# Substitutions in a nanobody against a Streptomyces carrier domain-containing protein

The target is a carrier domain-containing protein from Streptomyces, possibly just one domain of it: MSTSATDLTSDSVRELLSDRKVFPGLPDDLGEDAELVLDSLGLVWLLHVVEERYGLVVEPTDEDIAGLTSLRRLTAYLRTEHLRTARKGGARDDA

The starting nanobody, numbered sequentially along its chain, is: QVQLQESGGGLVQAGGSLRLSCAASGNISDLRIMGWYRQAPGKEREFVAAILRGGLALYADSVKGRFTISRDNAKNTVYLQMNSLKPEDTAVYYCASGPFDYWGQGTQVTVSS

Structure prediction before any mutation:
Amino acid sequence: MSTSATDLTSDSVRELLSDRKVFPGLPDDLGEDAELVLDSLGLVWLLHVVEERYGLVVEPTDEDIAGLTSLRRLTAYLRTEHLRTARKGGARDDA
Amino acid sequence: QVQLQESGGGLVQAGGSLRLSCAASGNISDLRIMGWYRQAPGKEREFVAAILRGGLALYADSVKGRFTISRDNAKNTVYLQMNSLKPEDTAVYYCASGPFDYWGQGTQVTVSS
């Protein structure tokens, strides 16, 4: 199973959001730039699911959360966080 | 298996404050998200607040600004400080942990007008 940041795409993130507890009315064809509003329960569930599926533990700030307003922005945020942590999983521990 | 025990509920007048506690025990090393739900008579159980191991706190809109969730990882205890209480906050409050599969037995909060 791959855990690289390239596995986090708009399509895979859309699948994560399709979980009923995250976003129960999400259109299957949500555009990348369409407005996305996650309430606090949805965000809690999303953070849980990204950890379960990608091993990604994310601690967003209030500023980060305010910027997660579209699928594109959410995908970019998660990819950036995954790249920051995936460095250690590439073969070697930090020197 | 995780055991959750709530405490701190009671009767309080509107405008008052209560602090709920939830002590976790058992196999607690995997408890990354802890939180509170509530259920009023005749209503569905609803989300109140959650806190991650690192301290990120998230709230339902109905309690934002009045309730504060906090966590003492050394004591494996989560607190819910409830200020400016309203009769609409009357409910059984449940502690839960993740992925919200472990639940306490609940503690009654009653806010009188």

All structures and binding outcomes here are computed predictions, with no experiment behind them.

## Y59D

Does Y59D confer improved predicted recognition of the target? No; recognition is about the same, and the starting design remains the parent sequence.

Binder position 59, in CDR2, hydrogen-bonds to target S40 through its backbone, which aspartate does just as tyrosine did. A backbone bond between binder G54 and target E59 disappears at no evident cost.

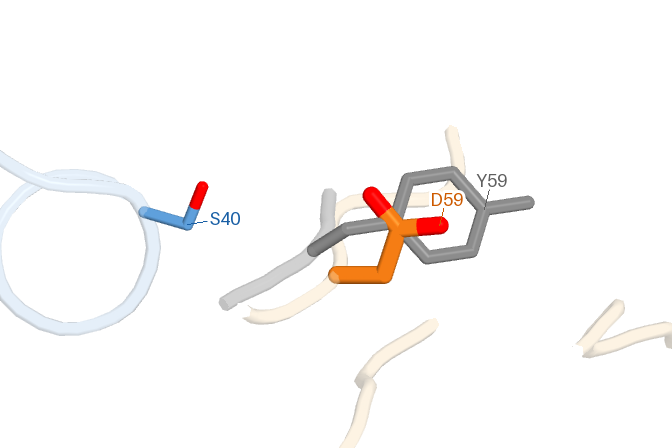
Y59D near target S40, with the old side chain in gray, the new one in orange and target residues in blue. Throughout, dashed lines are the polar contacts of just the one model drawn; a bond that most other predictions lack is treated as absent in the text.

## L58T

Is the L58T mutant predicted to be affinity-enhancing, affinity-reducing or neutral? Affinity-reducing, so it is dropped.

Binder L58, in CDR2, rests against L43 and V44 on a target helix. With threonine, no reliable binding arrangement emerges. A shorter side chain bearing a hydroxyl may suit this oily surface poorly.

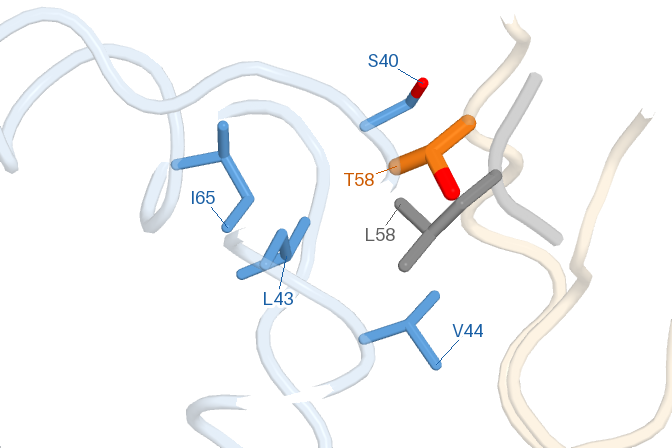
L58T with target S40, L43, V44 and I65.

## G54Y

In modelled binding, is G54Y an improvement or a regression over the parent sequence? A regression, and glycine stays.

The backbone of binder G54, in CDR2, hydrogen-bonds to target E59. The tyrosine mutant cannot be placed with confidence. Perhaps a bulky, uncharged ring fits badly beside this acidic loop residue.

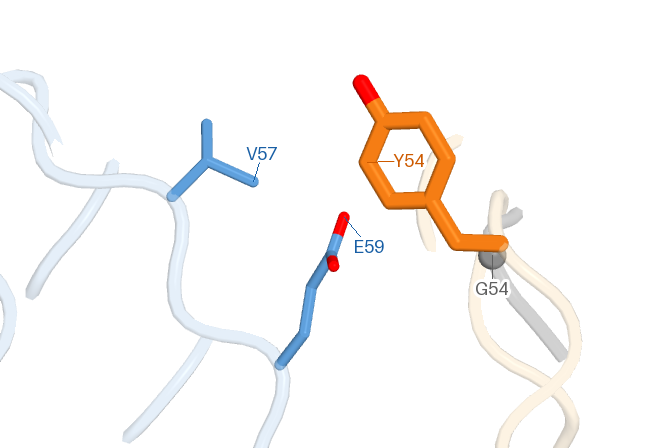
G54Y with target V57 and E59.

## L52I

Is L52I predicted to improve on the parent sequence? No, it is a step backward and is not kept.

Binder L52, also in CDR2, lies against target E59, whereas the isoleucine mutant has no dependable docked position. The two residues are isomers, so side-chain shape presumably matters here.

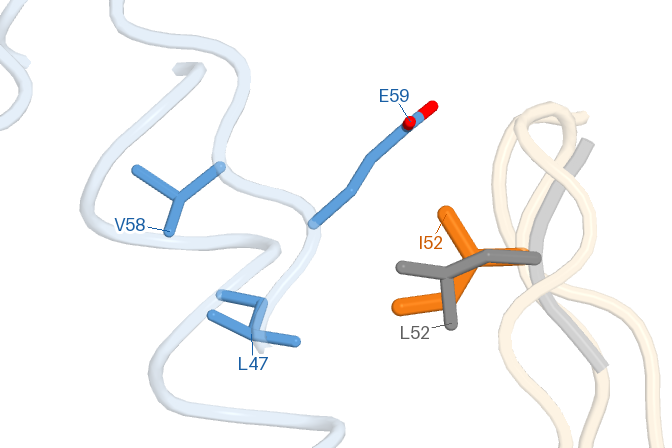
L52I with target L47, V58 and E59.

## L58I

Is the target expected to be bound less tightly after L58I? Yes, less tightly, so leucine remains.

Isoleucine is about as hydrophobic as the leucine that covers target L43 and V44, yet the mutant's placement becomes uncertain. Hydrophobicity alone is apparently not enough at binder position 58.

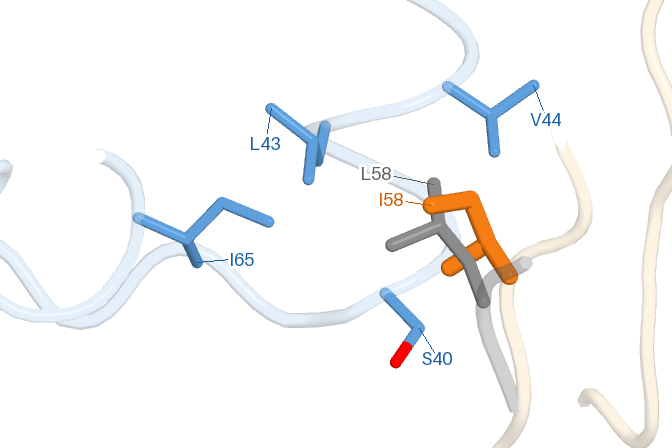
L58I with target S40, L43, V44 and I65.

## L52W, L56F and G98L

What is the predicted verdict on L52W, L56F and G98L together: tighter, looser or the same binding? Tighter, and this mutant becomes the parent sequence.

The nanobody shifts on the target. Where binder L52 touched target E59, W52 lies on helix residues V44 and L47. Binder F56, in CDR2, keeps the leucine's contact with target P60 and adds L47 and E59. In CDR3, G98 had no consistent contact, but L98 reaches target W45 and H48.

Binder framework residue K64 also gains a salt bridge to target D62, while binder G54 loses its bond to E59 and binder P99 leaves H48. Larger nonpolar side chains plausibly cover the helix better, though this mutant cannot divide the credit among them.

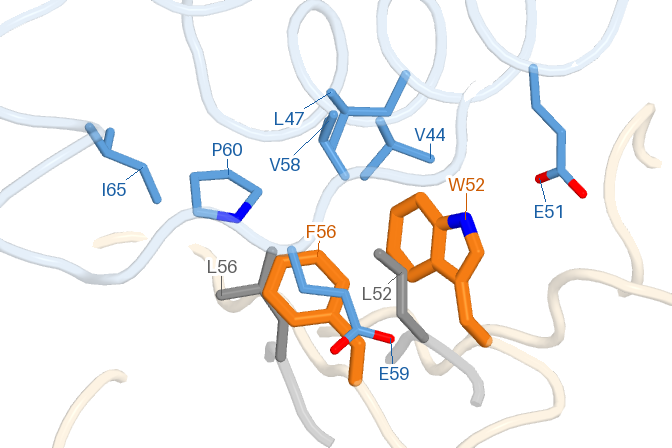
L52W and L56F with target residues including V44, L47, E59 and P60.

## F56W

Does F56W improve predicted recognition of the target? No, recognition worsens greatly, and phenylalanine stays.

Binder W56 still meets target L47, E59 and P60, and adds a hydrogen bond to the P60 backbone. Binder P99 even regains target H48. These contacts do not explain the loss, a reminder that an extra bond need not make a better interface.

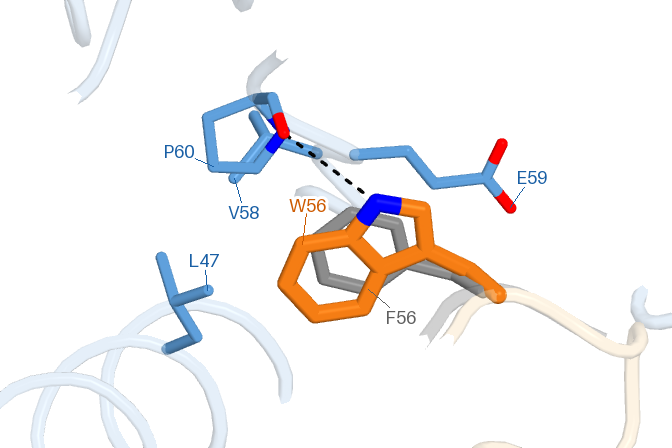
F56W with target L47, V58, E59 and P60.

## F56Y

Should F56Y be classed as enhancing, reducing or neutral for predicted affinity? Strongly reducing, so it is set aside.

Tyrosine only adds a hydroxyl to the binder ring that sits against target L47, E59 and P60, yet no convincing complex results. Together with the tryptophan result, this suggests little tolerance for extra bulk or polarity.

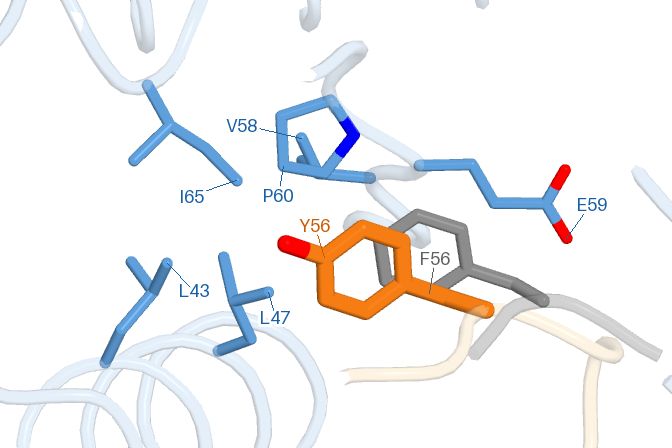
F56Y with target residues including L47, E59, P60 and I65.

## G54R

For computed binding, is G54R an improvement or a regression? An improvement, and it is carried into the parent sequence.

Binder G54 has had no stable contact since the nanobody shifted. Arginine forms salt bridges with target E51 and E59 and lies along V57 and E59. Its long, positively charged side chain probably complements this acidic patch in a way tyrosine could not, although tyrosine was tried in the starting design.

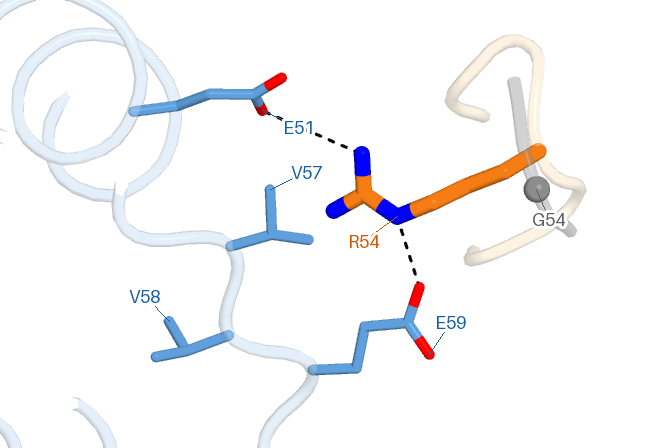
G54R with target E51, V57, V58 and E59.

## I33S, F56L and L98F

Are I33S, F56L and L98F together predicted to improve on the parent sequence? No, they are a large step backward, and none is kept.

In the parent sequence, binder I33 in CDR1 touches target H48, F56 touches L47, E59 and P60, and L98 touches W45. The mutant has no trustworthy placement. Shrinking two nonpolar side chains while enlarging another may spoil the fit, but no single substitution can be blamed.

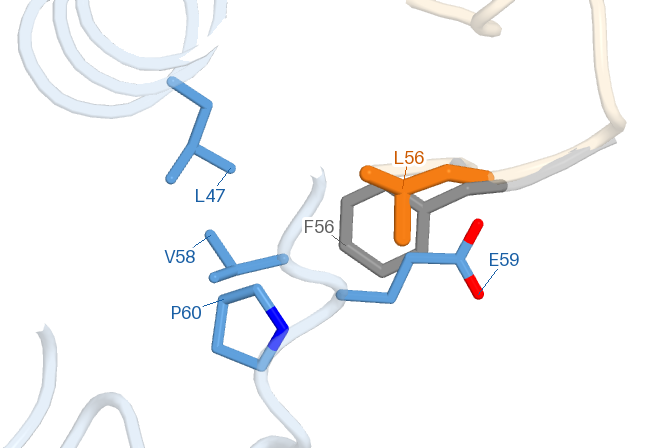
F56L, with the mutant laid onto the earlier design's pose, beside target L47, V58, E59 and P60.

## W52L, R54G and L58N

Is the target expected to be held less tightly after W52L, R54G and L58N? Yes, far less tightly, so the parent sequence stands.

These substitutions remove the binder's ring from target V44 and L47, take away its arginine bridges to E51 and E59, and replace the leucine on L43 and V44 with a polar amide. No clear binding mode remains, and any of these changes could contribute.

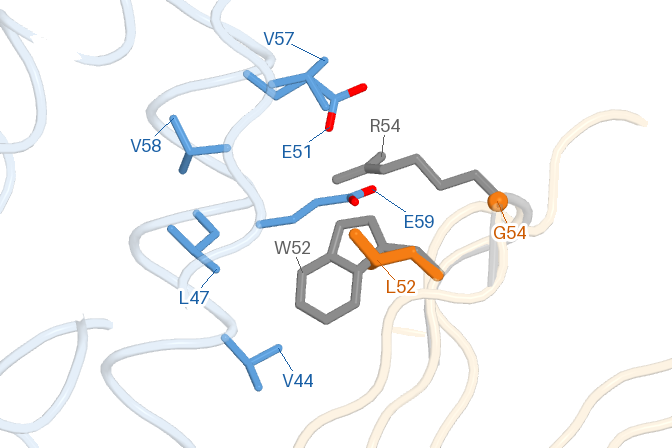
W52L and R54G, with the mutant laid onto the earlier design's pose, near target V44, L47, E51 and E59.

## L58Q

Is modelled binding tighter, looser or the same with L58Q? Looser, and the substitution is discarded.

Binder Q58 keeps the leucine's contact with target V44 but loses L43. Binder R32, in CDR1, gains contact with target E51 without making up the difference. A polar amide is probably a poor partner for these nonpolar helix residues.

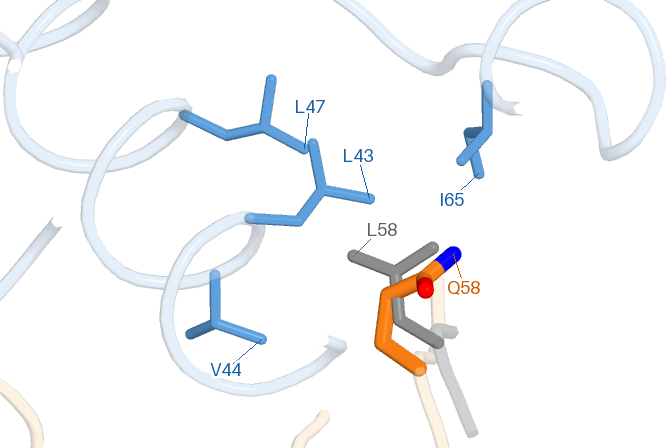
L58Q with target L43, V44, L47 and I65.

## F56H

Does F56H bring better predicted recognition? No, recognition is much worse, and F56 is retained.

Histidine puts a smaller, more polar ring in place of the one against target L47, E59 and P60, and the complex can no longer be modelled with confidence. Being aromatic seems insufficient, since every alternative ring tried at binder position 56 fares much worse.

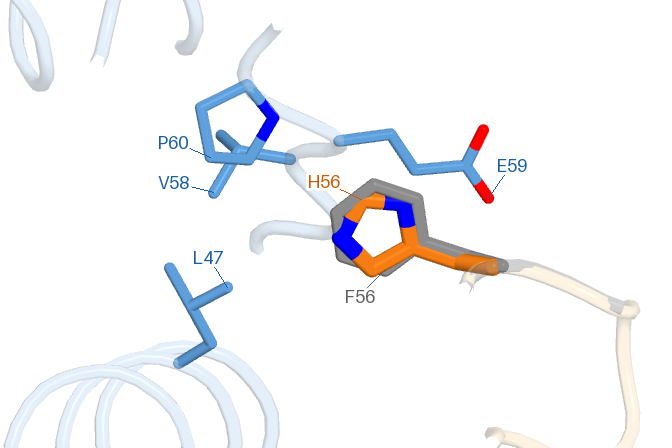
F56H, with the mutant laid onto the earlier design's pose, beside target L47, V58, E59 and P60.

## L58V

Is L58V predicted to enhance affinity, reduce it or be neutral? About neutral, so the parent sequence keeps leucine.

Binder V58 preserves the contacts with target L43 and V44 and adds S40, while binder R32 gains a hydrogen bond to target H48. Valine's nonpolar character may explain why it does better than glutamine. The contacts do not reveal why isoleucine fared poorly, though that was in the starting design.

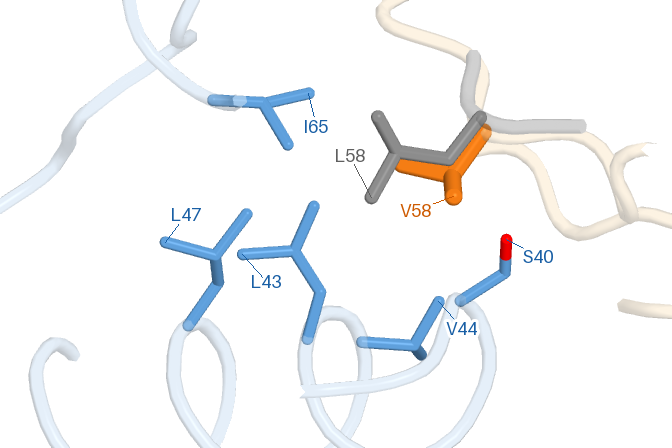
L58V with target S40, L43, V44, L47 and I65.

## W52R, F56N and P99L

In predicted binding, do W52R, F56N and P99L amount to an improvement or a regression? A severe regression, and all are dropped.

The binder's rings at 52 and 56, which cover target V44, L47, E59 and P60, give way to charged and polar groups. CDR3 also loses the proline against target W45 and H48. The mutant finds no credible fit. Lost nonpolar packing is a likely cause, but the effects cannot be separated.

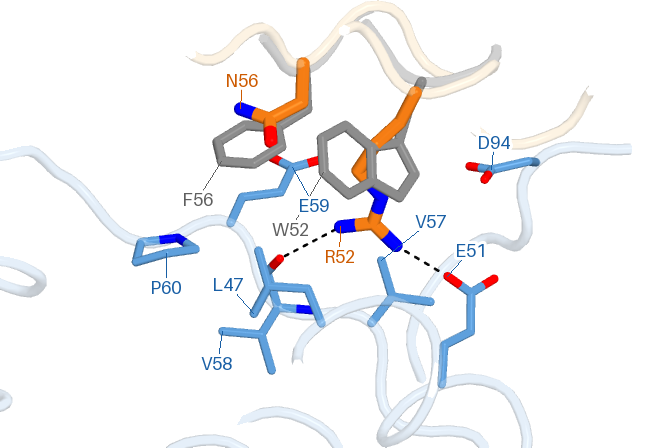
W52R and F56N with target residues including L47, E51, E59 and P60.

## Y59N

Is Y59N a predicted improvement on the parent sequence? No, it is roughly equal, and tyrosine stays.

Binder N59 maintains the backbone hydrogen bond to target S40. As with aspartate, the side chain seems to matter little, probably because the main chain makes the contact.

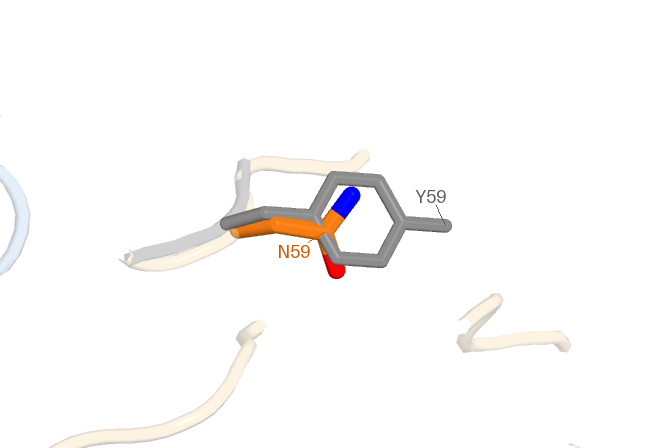
Y59N, with no target residue close enough to be drawn.

## P99S

Is the target expected to be bound less tightly after P99S? No, more tightly, and this mutant becomes the parent sequence.

Binder P99 rests on target W45 and H48, whereas serine only grazes H48. Binder R32 gains a hydrogen bond to H48, but that also appeared with L58V without benefit, so the contacts do not settle the cause. Removing proline's backbone constraint may let CDR3 sit more comfortably.

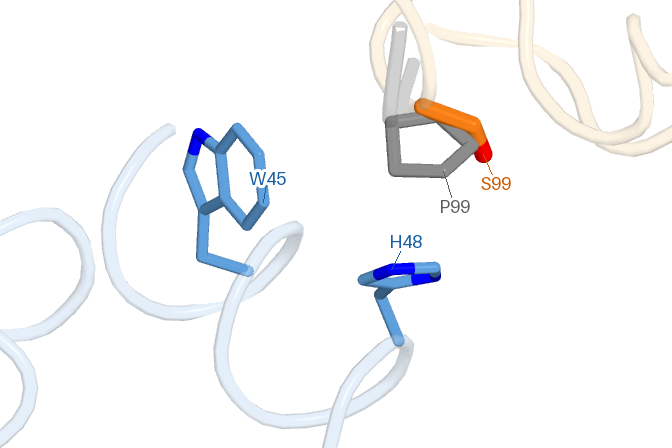
P99S with target W45 and H48.

## W52L

Is computed binding tighter, looser or the same with W52L alone? Much looser, so tryptophan is kept.

Binder W52 spans target V44 and L47, and restoring the original leucine leaves no well-defined complex. This mutant isolates the tryptophan's importance in the current parent sequence, probably as a broad cover for the helix.

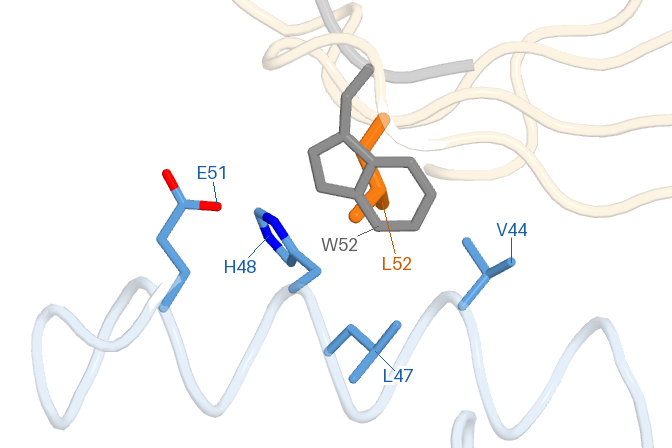
W52L with target V44, L47, H48 and E51.

## The resulting design and the target's preferences

The best design carries L52W, G54R, L56F, G98L and P99S: QVQLQESGGGLVQAGGSLRLSCAASGNISDLRIMGWYRQAPGKEREFVAAIWRRGFALYADSVKGRFTISRDNAKNTVYLQMNSLKPEDTAVYYCASLSFDYWGQGTQVTVSS

Its predicted binding is far better than the starting design's, although confidence in the modelled interface is only moderate.

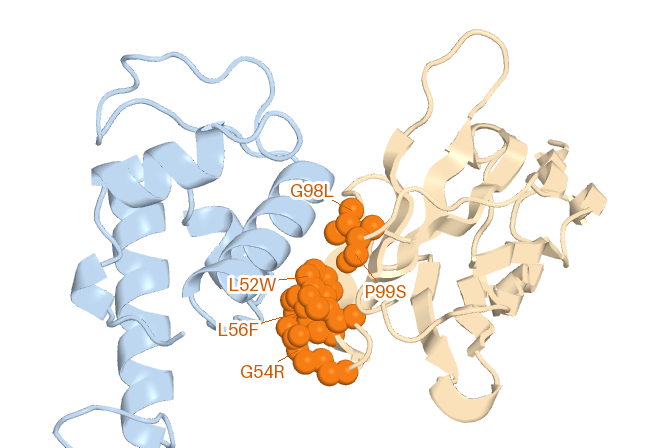
The whole final complex, with the target in pale blue, the binder in pale orange and side chains that differ from the start as orange spheres.

The predictions favor nonpolar cover for the target helix running through L41, L43, V44, W45 and L47. The binder supplies a large ring at 52 and leucine at 58, where valine also serves. Binder L98 and I33 meet the surface around target H48, and framework Y37 and F47 meet L41, though none of these was tested alone. Against target E59 and P60, binder position 56 does best with phenylalanine among the rings tried.

Around that core, the predictions favor positive charge: binder R54 pairs with target E51 and E59, R32 with E51 and E52, and K64 with D62. Only R54 has its benefit shown by a single substitution. Serine is preferred to proline at binder position 99, while position 59 contributes through its backbone and tolerates different side chains.

The models argue against leucine in place of W52, tryptophan, tyrosine or histidine at 56, and polar residues at 58. In the starting design, they also disfavor isoleucine at 52 or 58 and tyrosine at 54.